The starting design is a 94-residue minibinder that lays its first helix against the helices of a plasmid stabilization protein from Verrucomicrobiota and pairs its first strand with that target's N-terminal strand.

Target: MKFHFHAGARRDLKRSYSWYQKHSDRAASEFLEEVSATLDKISSTPGNFHPVTKQGKARAVRVDRYPFNLIYLPSATNVIIIAVAHDKRRPDYWQRRID

Starting design: QESEENRRKLRELIKELKRLILELIIFSKPPLVFNMNEDVGSLRSDEPDRFRVELETSNGRLSFELKADPNESQRELRRSIKAAFKRIAKRLRQ

Co-folded model of the target and the binder:
């Protein structure tokens, strides 16, 4: 399974990682471990998670134990991660990344 | 059963490596399509025998493979991963 992080998703991930790192390097590492486990879930079943656009192009999957969802565009061999979306961010802030 | 113990050690090291790859994605210049493959050839277990990573960058492709080895200590394996990670990080900064 090939993964591509949109530039906006990289910024989302960097901000979240840095926030946890302020508490400890271990907290940041545990966060990334759970993000990695979420990528594994996408890899196993890329079409299984709920759609978050009207056209059904983008899907969301929960990062377990953390207040984030990964927003992604699925395909059989390629997945584009378009956002690492915090629960408190405005819904759909990532919509313009889909174009 | 030493083979299964080495597979468990490999699984833990694969988790560590996946975290390190995400750190590279965060801090490197843009990439990055990456391809991750686990468990090629395991017949008896959900646990991986090997883990293969391929990174596609503006400077070309980088690849490496981790494999369970019954003769390799956990300390040696962690050193090998750290060295591989440093080489990958250096190439991604170029």
């Amino acid at each position: 399974m090939k993964f591509h992080f949109h530039a906006g998703a990289r910024r989302d991930l960097k901000r979240s990682y840095s926030w946890y790192q302020k508490h400890s390097d271990r907290a940041a590492s545990e966060f990334l471990e759970e993000v990695s486990a979420t990528l594994d879930k996408i890899s196993s079943t890329p079409g299984n998670f709920h759609p978050v656009t009207k056209q059904g192009k983008a899907r969301a999957v929960r990062v377990d134990r953390y207040p984030f969802n990964l927003i992604y565009l699925p395909s059989a061999t390629n997945v584009i991660i378009i956002a690492v979306a915090h629960d408190k961010r405005r819904p759909d802030y990532w919509q313009r990344r889909i174009d | 059963q030493e083979s299964e113990e080495n597979r468990r050690k490999l699984r833990e090291l694969i988790k560590e490596l996946k975290r390190l790859i995400l750190e590279l994605i965060i801090f490197s210049k843009p990439p990055l399509v990456f391809n991750m493959n686990e468990d090629v050839g395991s017949l008896r277990s959900d646990e991986p025998d090997r883990f293969r990573v391929e990174l596609e960058t503006s400077n070309g492709r980088l690849s490496f493979e981790l494999k369970a080895d019954p003769n390799e200590s956990q300390r040696e394996l962690r050193r090998s991963i750290k060295a591989a990670f440093k080489r990958i990080a250096k190439r991604l900064r170029q």

On the binder's helix, Leu22, Ile25 and Ile26 cover a largely hydrophobic patch, while Lys18 and Arg19 form salt bridges with target Asp40 and Glu33. On its strand, Phe34 meets target Phe3 and Phe5. All structures and binding effects here are computed, not measured. Each candidate makes one change to the parent sequence, the best design so far, and replaces it only by improving on it.

## Glu23→Phe

What Glu23→Phe does, basically, is leave predicted binding as it was. This helix position trades target Leu32 for Tyr17, and binder Met36 slips off target Phe3, so gains and losses may cancel.

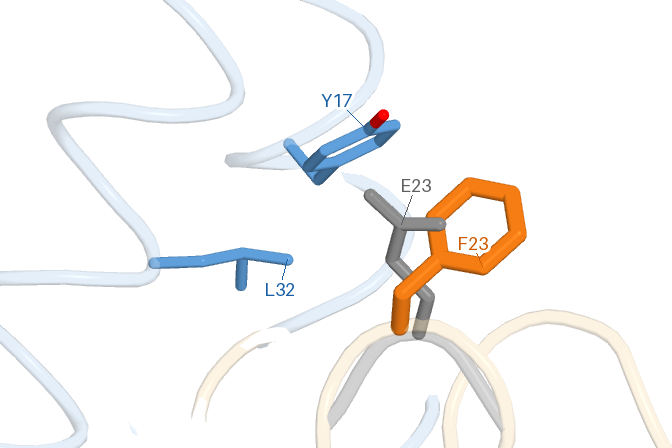
Glu23→Phe, with the old side chain gray, the new one orange, and target Tyr17 and Leu32 blue. Each close-up shows one of several predicted models, with close polar atoms joined by dashes; only those that persist from model to model count as bonds in the text.

## Leu22→Asp

Next is Leu22→Asp, and the result is a far looser predicted binder than the parent sequence. Leucine nestles among target Phe5, Leu32, Val35 and Ser36; with aspartate, the binder cannot be placed reliably. Burying a charge in that greasy patch is probably too costly.

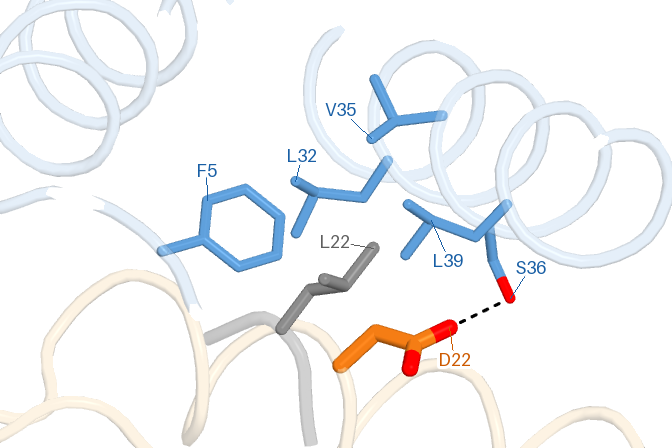
Leu22→Asp among target Phe5, Leu32, Val35, Ser36 and Leu39.

## Ile21→Ala

Ile21→Ala, modelled against the target, shows a loss in affinity. Neither residue makes lasting contact with the target, though binder Val33 loses target Lys2. Perhaps isoleucine supports the binder's own fold.

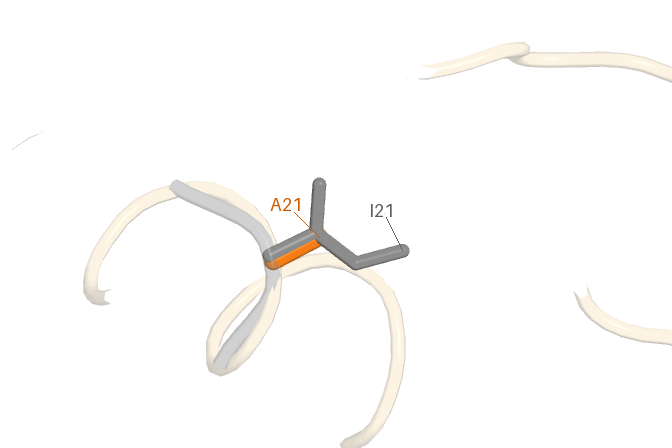
Ile21→Ala, with no target residue near enough to draw.

## Asn35→Val

The predicted interaction between the target and the Asn35→Val candidate is essentially unaffected. Valine still leans on target Lys2 but cannot make asparagine's hydrogen bond to the target's Met1 backbone, and nearby strand packing thins. That bond appears dispensable.

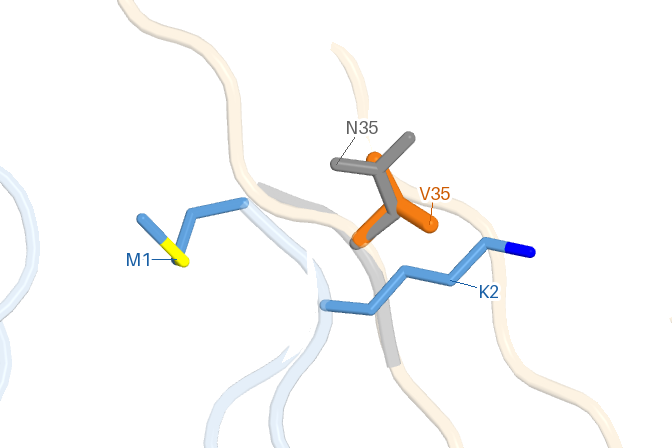
Asn35→Val beside target Met1 and Lys2.

## Pro31→Ile

The model suggests that Pro31→Ile leaves affinity lower than before. The loop proline only grazes target His4, isoleucine only grazes target Phe5 and Arg10, and binder Met36 loses target Phe3. Proline's rigidity may help position the strand that follows.

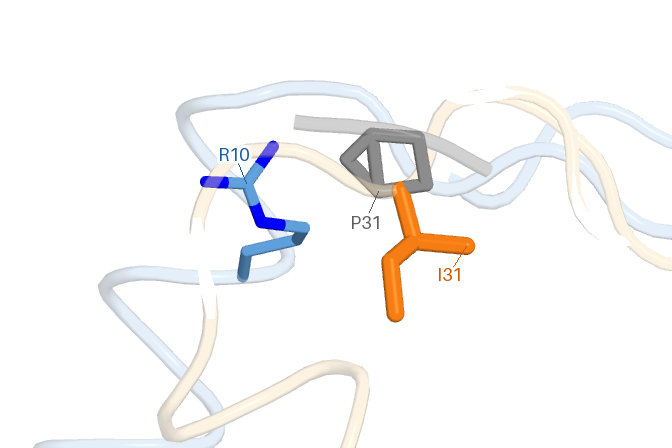
Pro31→Ile near target Arg10.

## Phe27→Tyr

What Phe27→Tyr does is keep computed binding about level. Either ring rests on target Tyr17 from the end of the helix. Binder Glu23 gains a hydrogen bond to that tyrosine, possibly offset by binder Glu38 approaching the like charge of target Asp40.

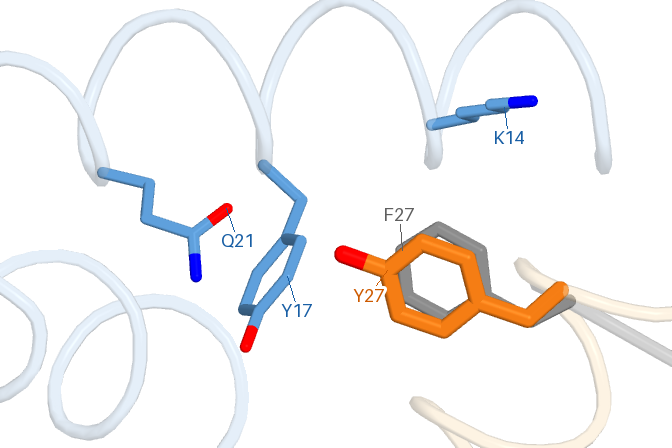
Phe27→Tyr with target Lys14, Tyr17 and Gln21.

## Lys18→Glu

Here the change is Lys18→Glu, and the candidate is predicted to bind far more loosely than the parent sequence. The helix gives up its salt bridge to target Asp40, and no dependable binding mode emerges. Repulsion between the two carboxylates is the likely cause.

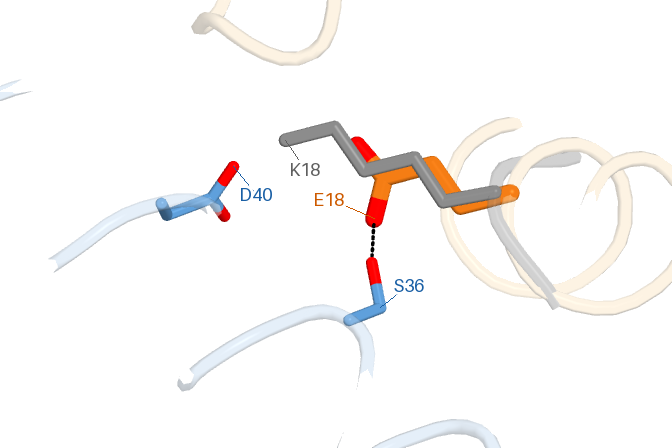
Lys18→Glu beside target Ser36 and Asp40.

## Met36→Thr

Met36→Thr, assessed against the target, gives a drop in predicted affinity. Methionine reaches from the strand to target Phe3, whereas the shorter threonine merely brushes that ring and target Met1. A new salt bridge from binder Glu56 to target Lys2 apparently cannot compensate.

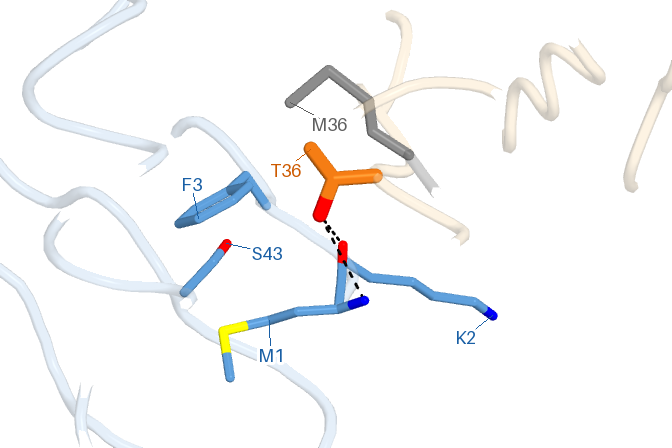
Met36→Thr with target Met1, Lys2, Phe3 and Ser43.

## Ile25→Glu

With Ile25→Glu, the modelled interaction suffers. Isoleucine lies against target Phe5 and Arg10, its backbone hydrogen-bonding to the arginine; with glutamate, the binder's placement becomes uncertain. Despite the nearby positive charge, this site seems to prefer a nonpolar side chain.

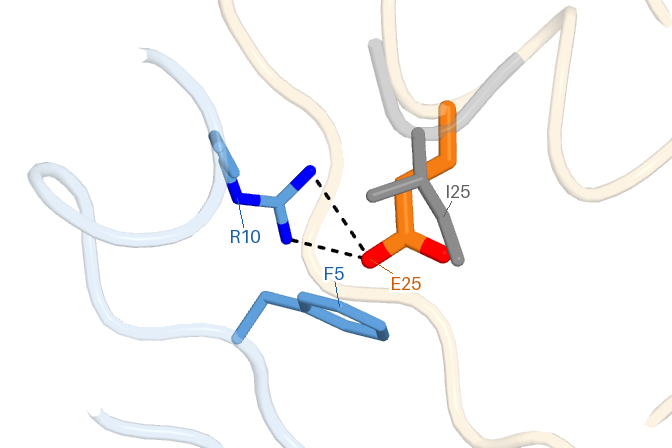
Ile25→Glu beside target Phe5 and Arg10.

## Asn35→His

The model suggests that Asn35→His leaves affinity about where it was. Histidine keeps the hydrogen bond to the target's Met1 backbone and the contact with its Lys2, and adds packing against Met1. As with valine, the position looks tolerant.

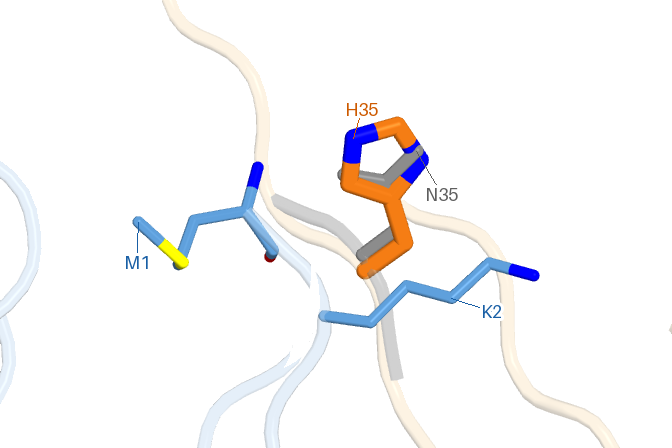
Asn35→His next to target Met1 and Lys2.

## Ile25→Met

Ile25→Met basically leaves expected binding unchanged. Methionine lets go of target Arg10 but stays on target Phe5, while binder Glu23 gains a hydrogen bond to target Tyr17. Set beside the glutamate result, this suggests that hydrophobic cover for Phe5 is the main job here.

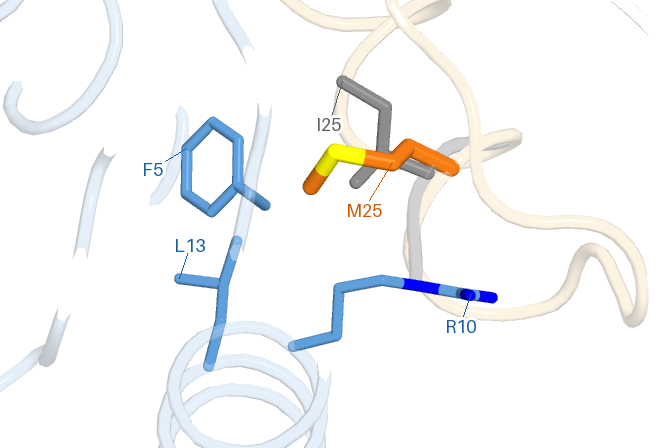
Ile25→Met with target Phe5, Arg10 and Leu13.

## Phe34→Asn

Now Phe34→Asn is evaluated, and it yields a looser predicted binder than the parent sequence. Phenylalanine pairs its backbone with target Phe3 and sets its ring against target Phe3 and Phe5; asparagine gives no trustworthy pose. Any such backbone could in principle pair, so the missing ring is the likelier problem.

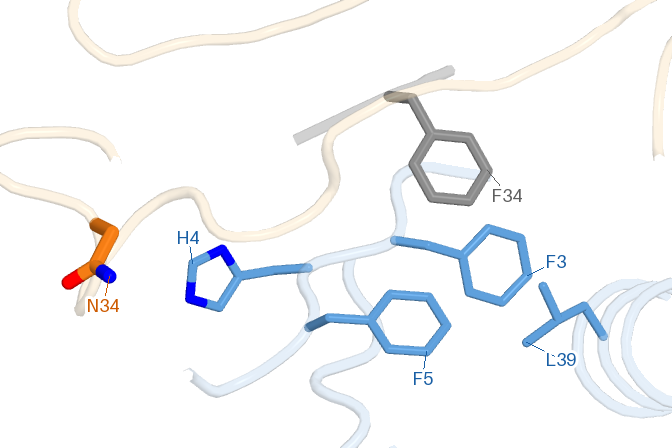
Phe34→Asn laid onto the parent sequence's pose, with target Phe3, His4, Phe5 and Leu39.

## Val33→Ser

Val33→Ser, modelled against the target, shows a gain in affinity and enters the parent sequence. Valine contacts target Lys2, while serine contacts both Lys2 and His4, and binder Glu56 forms a salt bridge with that lysine. A small polar residue may suit this polar face of the target strand. The gain comes although binder Met36 loses target Phe3, and binder Glu38 and Arg61 approach like charges on the target.

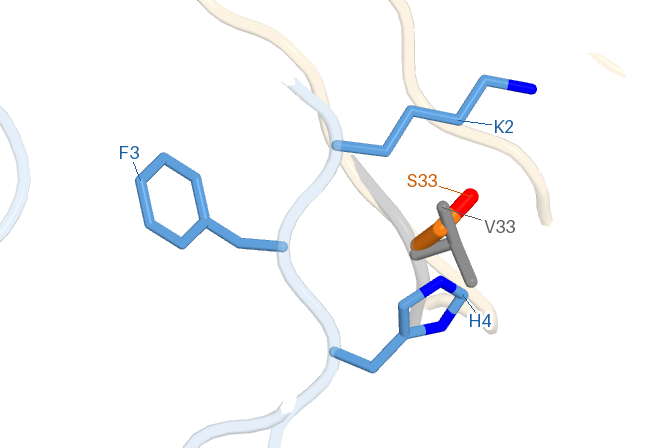
Val33→Ser alongside target Lys2, Phe3 and His4.

## Ser33→Glu

The predicted interaction with the Ser33→Glu candidate suffers badly. Serine's packing against target Lys2 and His4 dwindles to glancing contact, binder Leu32 loses its backbone hydrogen bond to target His4, and binder Pro30 leaves target Arg10. Glutamate might look a natural partner for lysine, but its length and charge seem to unsettle the strand and loop.

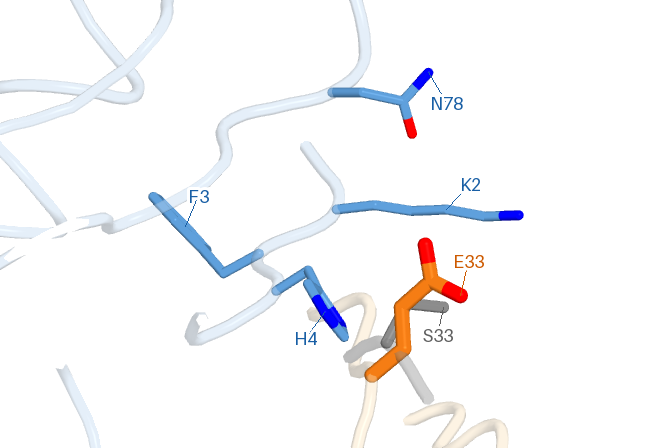
Ser33→Glu with target Lys2, Phe3, His4 and Asn78.

## Lys18→Arg

The model puts affinity after Lys18→Arg lower than before. Arginine keeps the salt bridge to target Asp40 and adds packing on target Ser36 and Leu39, while binder Arg19 comes off target Ser29. These contacts do not readily explain the loss.

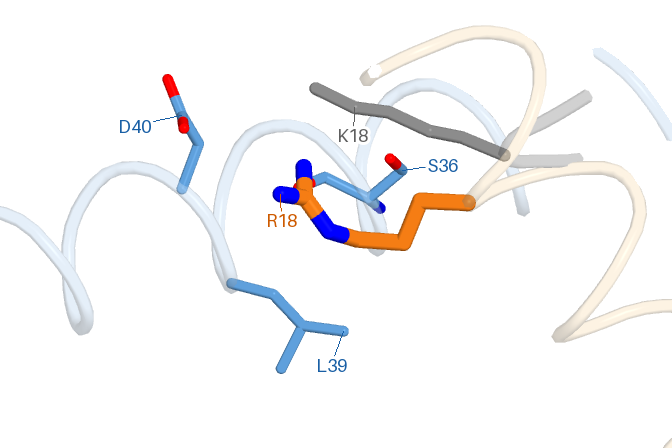
Lys18→Arg near target Ser36, Leu39 and Asp40.

## Lys18→Tyr

What Lys18→Tyr does is boost predicted binding, so it joins Ser33 in the parent sequence. The salt bridge gives way to a ring lying against target Phe3, Ser36, Leu39 and Asp40. Binder Leu22 now reaches target Leu39, and binder Arg19 gains hydrogen bonds to target Ser29 and Ser36, although some other helix contacts lapse. Aromatic packing here appears to be worth more than the charge pair that lysine or arginine offers.

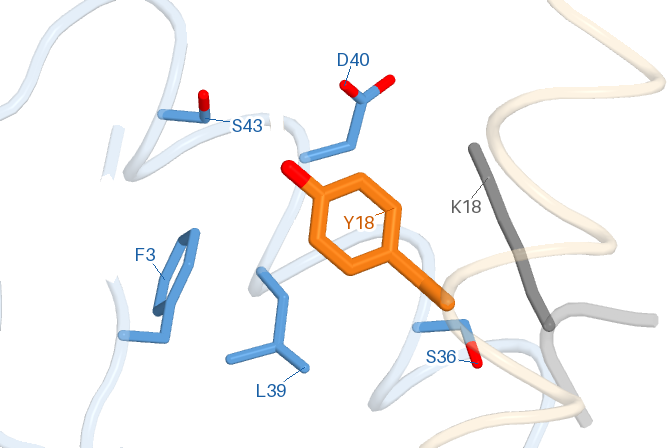
Lys18→Tyr among target Phe3, Ser36, Leu39, Asp40 and Ser43.

## Asn59→Lys

The change under evaluation is Asn59→Lys, and the candidate is a tighter predicted binder than the parent sequence, which it replaces. Neither residue in this loop holds a steady contact with the target, so the interface offers no explanation.

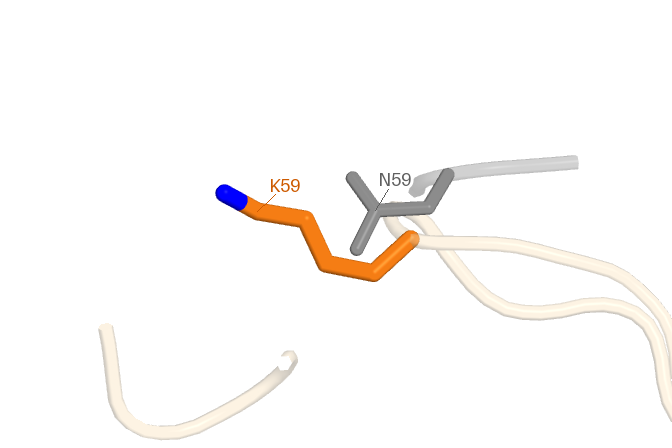
Asn59→Lys, with no target residue within drawing range.

## Glu23→Leu

Glu23→Leu, assessed against the target, brings no real change in computed affinity. Leucine settles on target Leu32, which glutamate only skims in this parent sequence, but binder Arg19 loses its packing on target Ser29 and its salt bridge to target Glu33. As with phenylalanine, it looks like an even trade.

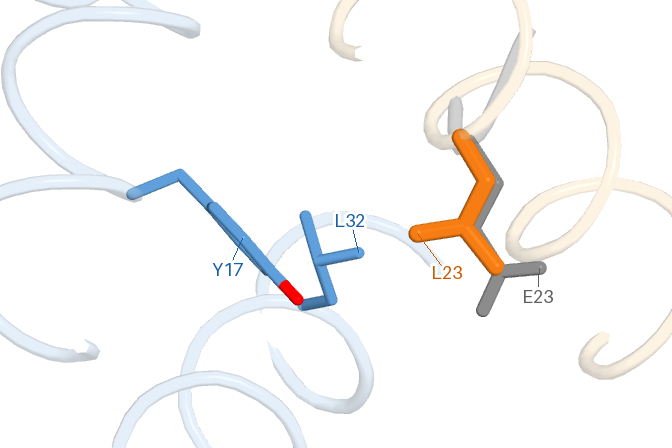
Glu23→Leu beside target Tyr17 and Leu32.

## What the target asks of a binder

The best design carries Val33→Ser, Lys18→Tyr and Asn59→Lys. It is predicted to bind far better than the start, through a confidently modelled interface.

Final design: QESEENRRKLRELIKELYRLILELIIFSKPPLSFNMNEDVGSLRSDEPDRFRVELETSKGRLSFELKADPNESQRELRRSIKAAFKRIAKRLRQ

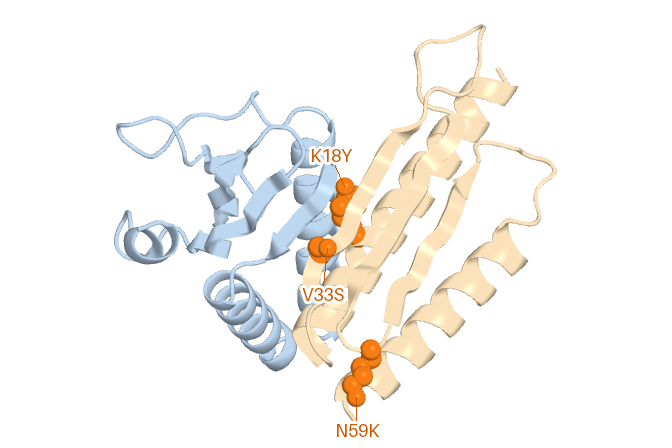
The final complex, target pale blue and binder pale orange, with side chains that differ from the start as orange spheres.

The predictions favor a helix with a hydrophobic face: tyrosine at binder position 18 against target Phe3 and Leu39, leucine at 22, and isoleucine or methionine at 25 over target Phe5. Binder Arg19 and Ile26 also sit in the interface, though neither is varied. On the binder's strand, they favor a small polar serine at 33, with phenylalanine at 34 and methionine at 36 facing target Phe3. Binder Ile21, Pro31 and Lys59 are preferred despite little or no direct contact, while positions 23, 27 and 35 tolerate the alternatives tried.

Above all, the predictions argue against acidic residues at binder positions 18, 22 and 33. They also disfavor glutamate at 25, arginine at 18, and exchanging the large nonpolar side chains at 34 and 36 for short polar ones.